How do you hold a helical surface that puts acid right beside grease? On this rhodanese domain-containing protein from Clostridiaceae, Asp55, Asp56, Asp58 and Glu87 call for positive charge, while Leu50, Val76, Thr80 and Ile84 offer a shallow, mostly nonpolar patch. A binder has to serve both. Everything said here about structure and binding is calculated; none of it has been measured.

Target: MIMNNSKVKNITSTEAKDLIHENSDTIILDVRTKGEYLSGHIPGAKLASLNLLPDDIDDFEEYKNKPIIIYCASGVRSKTAVNILLENGFSDIHHLYKGFSSWNFDIEK

The binder is a nanobody, numbered straight along its chain rather than by an antibody scheme.

Starting binder: DVQLQASGGGSVQAGGSLRLSCVASQNILDFYAMGWYRQVPGSQRERVALIGPRKIKYAGSVEGRFTISRDNAKNSIYLQMNNLKPEDSAVYYCRALKEEFYWGQGTQVTVSS

Co-folded model of the target and the binder:
């Protein structure tokens, strides 16, 4: 129980789509497995698989001050990933809390 | 469901050493991260050390004094704590990351001046 509401917003798929459209700085992190990612993901999403995120989080340092959309399939893994981001100083986190399962817009392969 | 059991806490004089152990009920360390956190009453838990599949990381306040290590055959991580200071006094918790965080029970470390 460490989530800070001022740094994290739970968003819907429509809100995520609007954020991507309205803010070109938005970074999208897909914390699912590589196989899931390759089967279809939100356009422009970067793969940041949860099990490797603690190792790889330093590779995302340049994005700390940018809006981050973070998602998994249904919200469970991405809730954990949100806490990893918070522990590592990310401060503008938009959690697509219903995950890729709720994504009804274009996908990328 | 992962169970974690931490042990090795105790009381030592400043400058002393302790070694903490944490045993997981299943194989975590081949694929997932584990770590040590500590908490003083009334404060949030803070990360002390993290061991992932590829990297080890330390809080700045303990780097050079503490060493995290693992023994995958025993599903265990360890925290060797050298040159202990009174400010290291806390309840120490181990954590495993799988799809969710799992926490062990705490083990008290008390460092007297």
């Amino acid at each position: 129980m460490i989530m800070n509401n001022s740094k994290v917003k739970n968003i819907t798929s429509t809100e995520a789509k609007d954020l991507i459209h309205e803010n070109s700085d938005t970074i999208i992190l897909d914390v699912r497995t590589k196989g899931e990612y390759l089967s279809g993901h939100i356009p422009g999403a970067k793969l940041a698989s949860l099990n490797l995120l603690p190792d790889d989080i330093d590779d995302f340092e340049e994005y700390k001050n940018k809006p981050i959309i973070i998602y998994c399939a249904s919200g469970v893994r991405s809730k954990t990933a949100v806490n990893i981001l918070l522990e590592n100083g990310f401060s503008d986190i938009h959690h697509l809390y219903k995950g890729f399962s709720s994504w009804n817009f274009d996908i990328e392969k | 469901d992962v169970q974690l059991q931490a042990s090795g806490g105790g009381s030592v004089q400043a400058g002393g050493s302790l070694r903490l152990s944490c045993v997981a009920s299943q194989n975590i360390l081949d694929f997932y991260a584990m770590g040590w956190y500590r908490q003083v009453p009334g404060s949030q838990r803070e990360r002390v050390a993290l061991i992932g599949p590829r990297k080890i990381k330390y809080a700045g306040s303990v780097e050079g004094r503490f060493t995290i290590s693992r023994d995958n055959a025993k599903n265990s991580i360890y925290l060797q704590m050298n040159n202990l200071k009174p400010e290291d006094s806390a309840v120490y918790y181990c954590r495993a990351l799988k799809e969710e965080f799992y926490w062990g029970q705490g083990t008290q470390v008390t460092v007297s001046s």

In the starting model, CDR2 faces the acidic stretch: Arg54 forms a salt bridge with the target's Asp56, and Lys57 forms one with its Asp58. CDR3 covers the greasier side with Leu97 and Phe101, while Arg95 pairs with Glu87. CDR1 lies near Asn51 and Pro54.

The first step combines A33F and K57F. Ala33, in CDR1, packs against the target's Pro54; Lys57, in CDR2, hydrogen-bonds to Pro54's backbone and pairs with Asp58. Predicted affinity hardly moves, so neither mutation is kept. Phe33 now reaches Pro54 and Asp55, while Phe57 has no steady target contact. The binder's Arg54 gains a salt bridge with Asp55, which may help offset the charge pairing lost at 57.

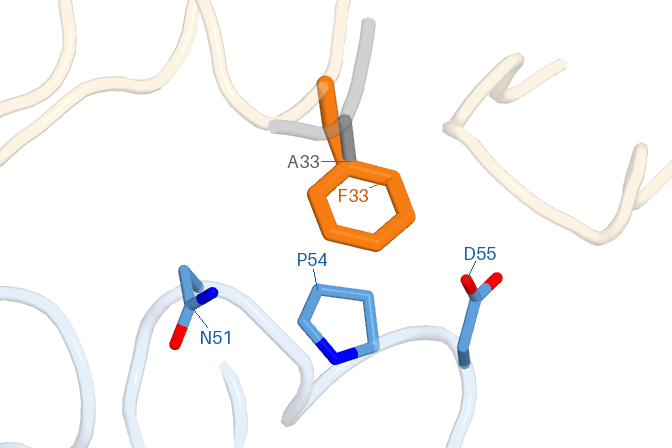
A33F beside the target's Asn51, Pro54 and Asp55, with the old side chain in gray, the new one in orange and target residues in blue. These views use one predicted model apiece and draw its polar contacts as dashes; only those that persist from model to model count as bonds in the text.

Next come Y32S and A33I, neighbors in CDR1. Tyr32 packs on the target's Asn51, and Ala33 on Pro54. The pair is predicted to bind worse and is dropped. Both new residues still touch the same target residues, but Ser32 offers far less surface than an aromatic ring, a plausible part of the loss. The step can't separate that from the effect of Ile33.

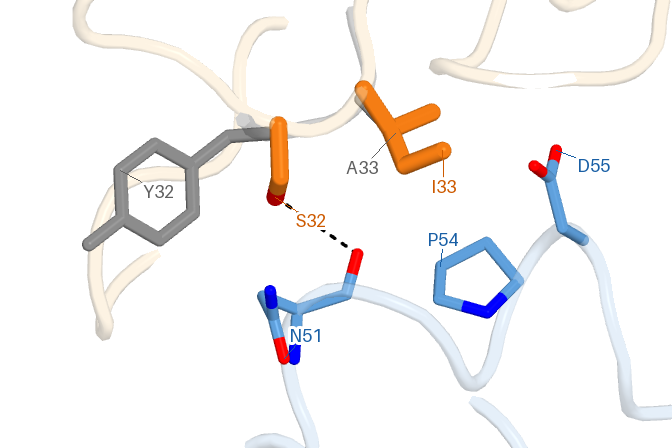
Y32S and A33I beside the target's Asn51, Pro54 and Asp55.

A33S is tried alone, replacing the small Ala33 and its contact with Pro54 by a small polar residue. This one ranks better and becomes the best design so far. Ser33 itself makes only marginal contact with Pro54, so the gain isn't explained by its own touch. Elsewhere, the binder's Lys57 picks up contacts with Asp55, including a hydrogen bond to its backbone; extra engagement of that acidic stretch may contribute.

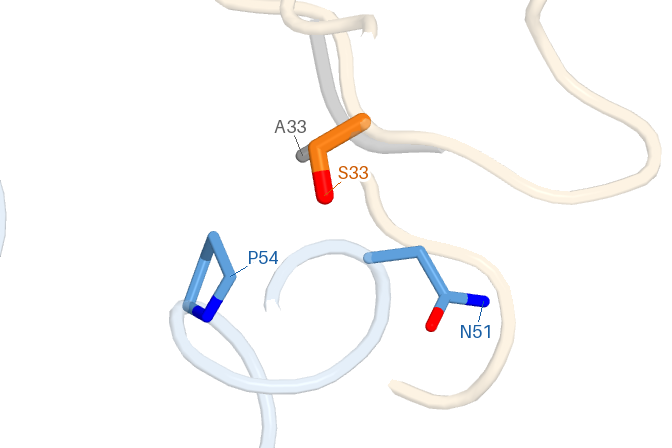
A33S beside the target's Asn51 and Pro54.

From there, S33G is paired with R54H. Ser33 contributes little direct contact, but Arg54 in CDR2 packs on the target's Leu52 and Asp55, bonds to Asp55 through its backbone, and forms a salt bridge with Asp56. The predicted ranking stays about level, and the design is not carried forward. Gly33 has no steady contact, and His54 keeps only the backbone hydrogen bond to Asp55. Why so much lost contact costs so little isn't clear from the model.

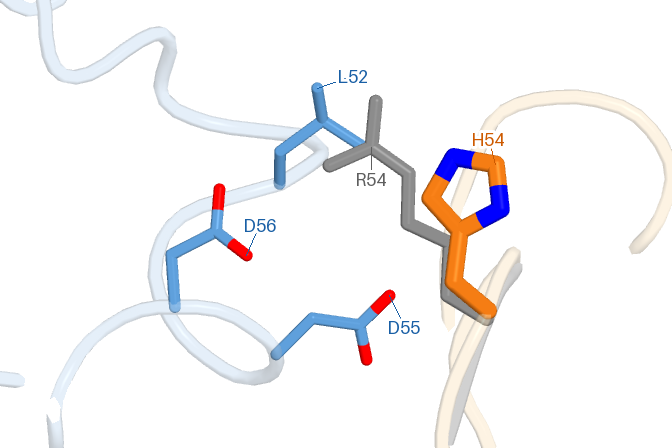
R54H beside the target's Leu52, Asp55 and Asp56.

The same arginine changes again in R54M, alongside K98Y in CDR3, where Lys98 only grazes the target's Leu50. Predicted affinity falls sharply, and the best design so far stands. Met54 retains the backbone bond to Asp55 but loses the salt bridge, and Tyr98 finds no steady partner. Methionine can't offer the acidic residues any charge or polar group, which may matter, though His54 lost the same contacts without a clear penalty. K98Y may share the blame.

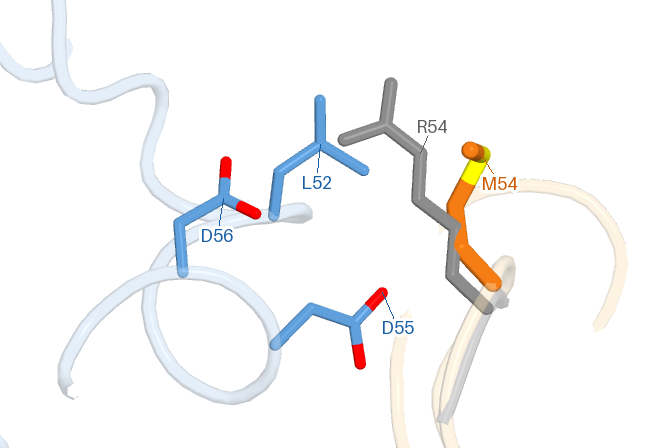
R54M beside the target's Leu52, Asp55 and Asp56.

Attention moves to the end of CDR3 with E100S and F101A. Glu100 packs on the target's Val76; Phe101 packs on Thr80, Asn83 and Ile84. The double mutant is predicted to bind far worse and is rejected. Ser100 and Ala101 make only slight contact with Thr80. Leu97 shifts to touch Thr80 and Ile84, but apparently that doesn't compensate. Losing the large nonpolar side chain at 101 is a likely contributor, although E100S is mixed in.

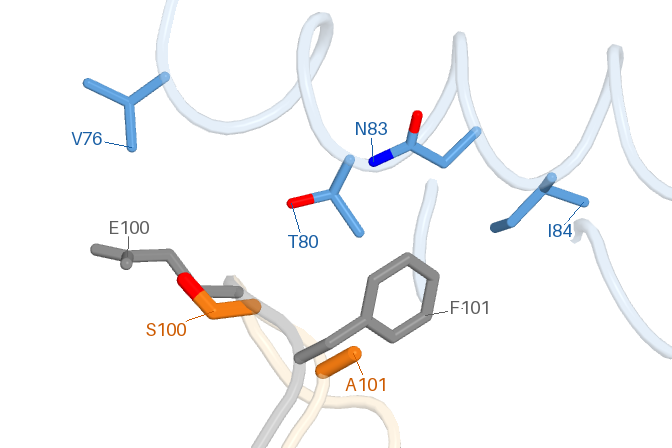
E100S and F101A beside the target's Val76, Thr80, Asn83 and Ile84.

P53N in CDR2 now joins E100I in CDR3. Pro53 packs on the target's Leu52, and Glu100 on Val76. Together they rank better, and both are carried forward. Asn53 makes a backbone hydrogen bond to Asp55, while Ile100 sits loosely by Val76 and Thr80. Replacing a charged residue with a nonpolar one beside Val76 is reasonable chemistry, but the gain belongs to the pair; neither half is tested alone.

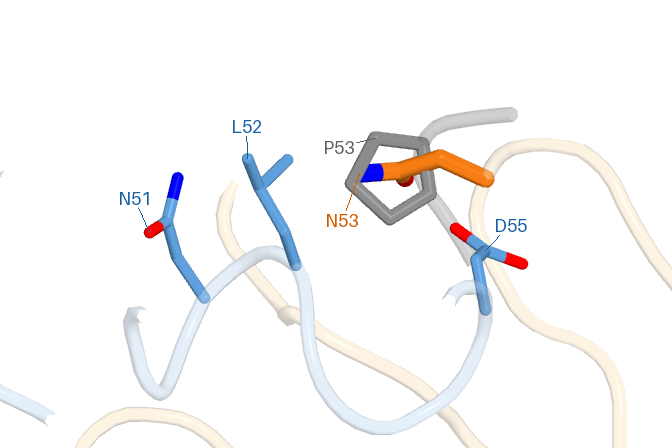
P53N beside the target's Asn51, Leu52 and Asp55.

L29S and F101L follow. Leu29, in CDR1, has no steady target contact; Phe101 packs on the target's Thr80 and Asn83. Predicted affinity rises again, making this the new best design so far. Ser29 still touches nothing steadily, and Leu101 keeps both of Phe101's contacts. Around them, Tyr32 reaches Pro54, Leu97 reaches Thr80 and Arg95 hydrogen-bonds to Asn83. Leucine may simply fill this spot with less bulk, but L29S could also matter.

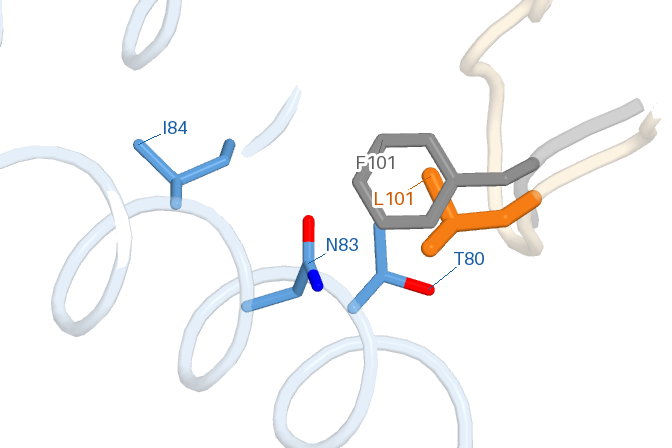
F101L beside the target's Thr80, Asn83 and Ile84.

With that background, L97I meets L101Y. Leu97 packs on the target's Thr80 and Ile84, and Leu101 on Thr80 and Asn83. The combination ranks worse, so both leucines stay. Tyr101 actually gains contacts, with Ile84 and through a hydrogen bond to Glu87, but Ile97 loses Thr80 and Arg95 loses its hydrogen bond to Asn83. More contacts at one residue evidently don't guarantee a better prediction; the disturbance nearby may outweigh them.

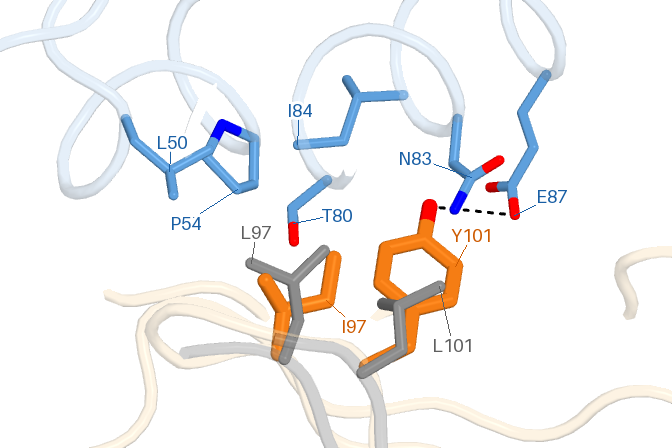
L97I and L101Y beside the target's Leu50, Pro54, Thr80, Asn83, Ile84 and Glu87.

Two other CDR3 residues change in R95N and E99G. Arg95 hydrogen-bonds to the target's Asn83 and pairs with Glu87; Glu99 packs on Arg77 and bonds to Thr80 through its backbone. The result is a large predicted loss, and neither mutation is kept. Asn95 has no steady contact, and Gly99 only brushes Leu50 and Thr80. The binder's Arg45 takes up a salt bridge with Glu87, yet the design still suffers. Loss of Arg95's positive charge is a likely factor, not an isolated one.

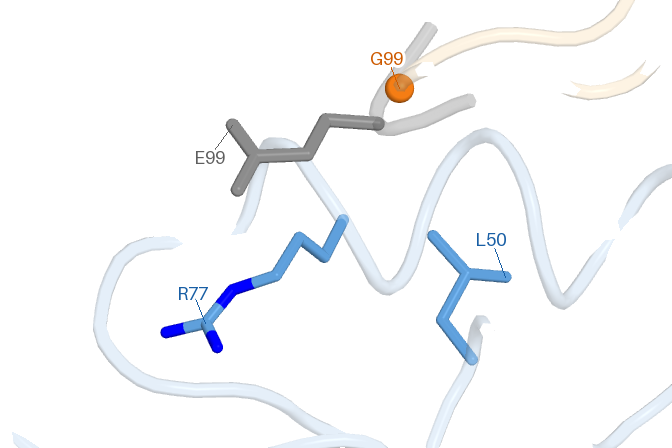
E99G beside the target's Leu50 and Arg77.

Y32H returns to CDR1, with I100V in CDR3. Tyr32 packs on the target's Leu50, Asn51 and Pro54, while Ile100 lies loosely near Val76 and Thr80. Predicted affinity drops by a wide margin, and the best design so far is unchanged. His32 keeps Leu50 and Asn51 but loses Pro54; Val100 touches what Ile100 did. The smaller, more polar ring at 32 may suit this surface less well, though the contact changes look modest for so large a drop.

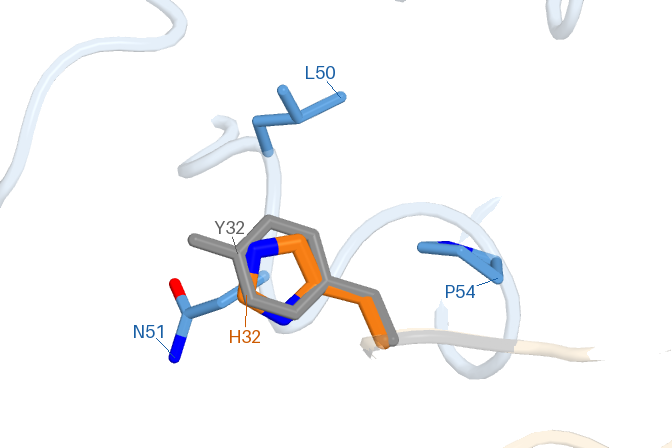
Y32H beside the target's Leu50, Asn51 and Pro54.

R54I and L97E then swap character at two contact points. Arg54 engages the target's Asp55 and Asp56 by charge, and Leu97 packs on Thr80 and Ile84. The pair is predicted to bind far worse and goes no further. The model doesn't settle on a reliable placement, so new contacts can't be read. The chemistry offers a cautious reason: one mutation removes positive charge beside acids, and the other puts negative charge against a largely nonpolar patch.

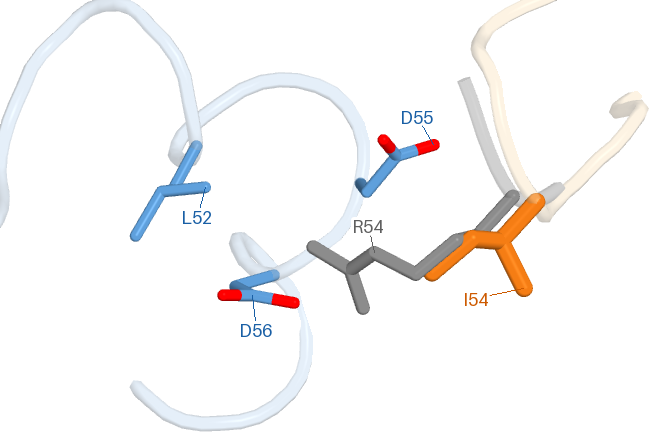
R54I, laid onto the earlier design's pose, beside the target's Leu52, Asp55 and Asp56.

N53S comes with I100L. Asn53 holds the target's Asp55 through its backbone, and Ile100 is the same loose neighbor of Val76 and Thr80. This version ranks worse and is set aside. Ser53 keeps that bond and adds one from its side chain to Asn51's backbone; Leu100 changes little locally. But Arg54 loses its salt bridge with Asp55 and the binder's Arg47 loses one with Glu87, so weaker charge pairing may be the cost.

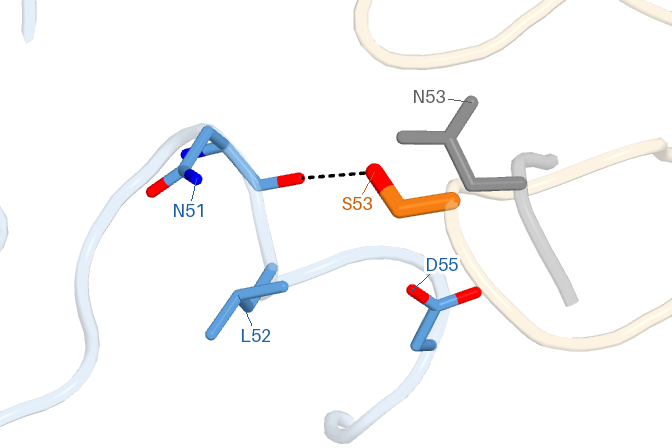
N53S beside the target's Asn51, Leu52 and Asp55.

N53L and R54Y alter adjacent CDR2 positions. Asn53 contributes its backbone bond to the target's Asp55, and Arg54 adds salt bridges to Asp55 and Asp56. Again the predicted affinity falls, and both originals remain. Leu53 keeps the backbone bond and packs on Asn51; Tyr54 packs on Leu52 and Asp55 and hydrogen-bonds to Asp56. Tyr54 is well engaged but uncharged, so it can't replace arginine's salt bridges, a probable part of the loss.

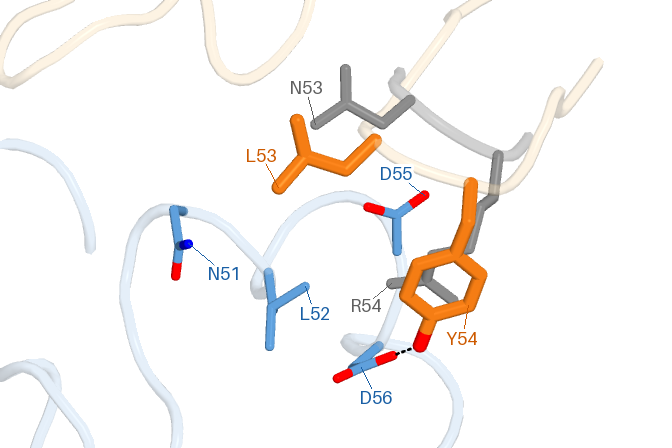
N53L and R54Y beside the target's Asn51, Leu52, Asp55 and Asp56.

R95S is tested with I100L. Arg95 still links the target's Asn83 and Glu87, and Ile100 still sits near Val76 and Thr80. The design is predicted to bind worse and isn't adopted. Ser95 reaches nothing steadily, while Leu100 resembles Ile100 in contact. The missing charge opposite Glu87 is the simplest explanation, but I100L also accompanied an earlier loss, so it isn't cleared.

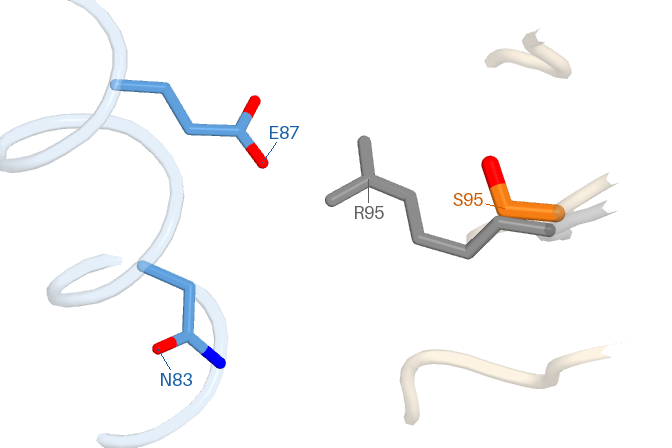
R95S beside the target's Asn83 and Glu87.

R95L puts the question to that arginine alone, replacing its links to the target's Asn83 and Glu87 with a nonpolar side chain. It ranks far worse, and Arg95 stays. Leu95 has no steady target contact, and Arg47's salt bridge with Glu87 disappears too. With no second mutation to confuse matters, the drop belongs to this substitution, and lost charge pairing is a sound inference.

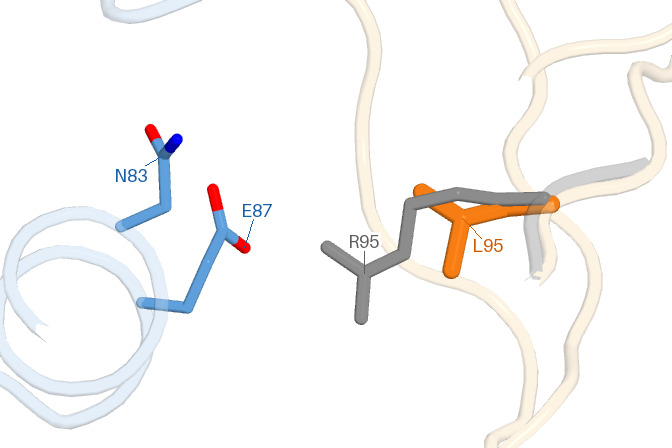
R95L beside the target's Asn83 and Glu87.

The overall best is therefore the design that took on L29S and F101L, on top of A33S, P53N and E100I. It ranks far better than the starting binder in the predictions.

Final binder: DVQLQASGGGSVQAGGSLRLSCVASQNISDFYSMGWYRQVPGSQRERVALIGNRKIKYAGSVEGRFTISRDNAKNSIYLQMNNLKPEDSAVYYCRALKEILYWGQGTQVTVSS

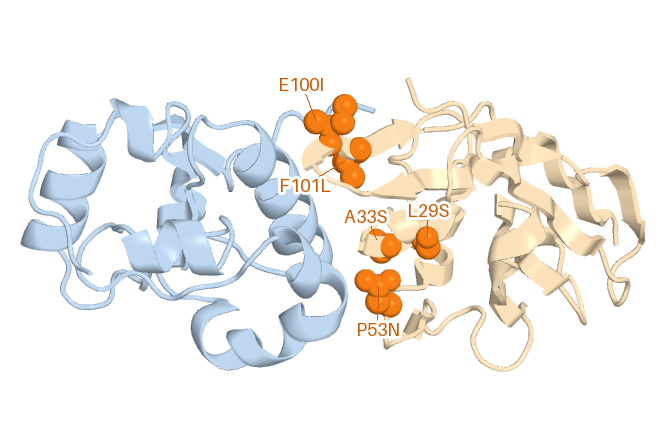
The whole final complex, with the target in pale blue, the binder in pale orange and the side chains that differ from the start as orange spheres.

So what do the predictions favor against this target? Positive charge at two places, first of all. Arg95 faces Glu87 and Asn83, and every replacement tried there ranks worse, including leucine on its own. Arg54 faces Asp55 and Asp56; no substitute improves on it, though histidine came out about level in a paired step, so the need looks less absolute. Lys57 also pairs with Asp58, but its one replacement, again in a pair, cost little.

On the greasier side, the predictions favor leucine at 97 and 101, against Thr80, Asn83 and Ile84. Avoid shrinking 101 to alanine or putting acid at 97, remembering that both warnings come from double mutants. Ile100 belongs to a winning pair, and the valine and leucine versions all sit in losing ones, so keep it without assuming it is essential.

In CDR1, keep a broad aromatic Tyr32 over Leu50, Asn51 and Pro54, and a small Ser33 beside it; A33S is the one gain here that a single mutation isolates. At 53, Asn is the best choice seen, but its separate value is unproven. Above all, don't judge a mutation by its contact count: Tyr101 and Tyr54 both touch the target well, yet the designs carrying them are predicted to bind worse.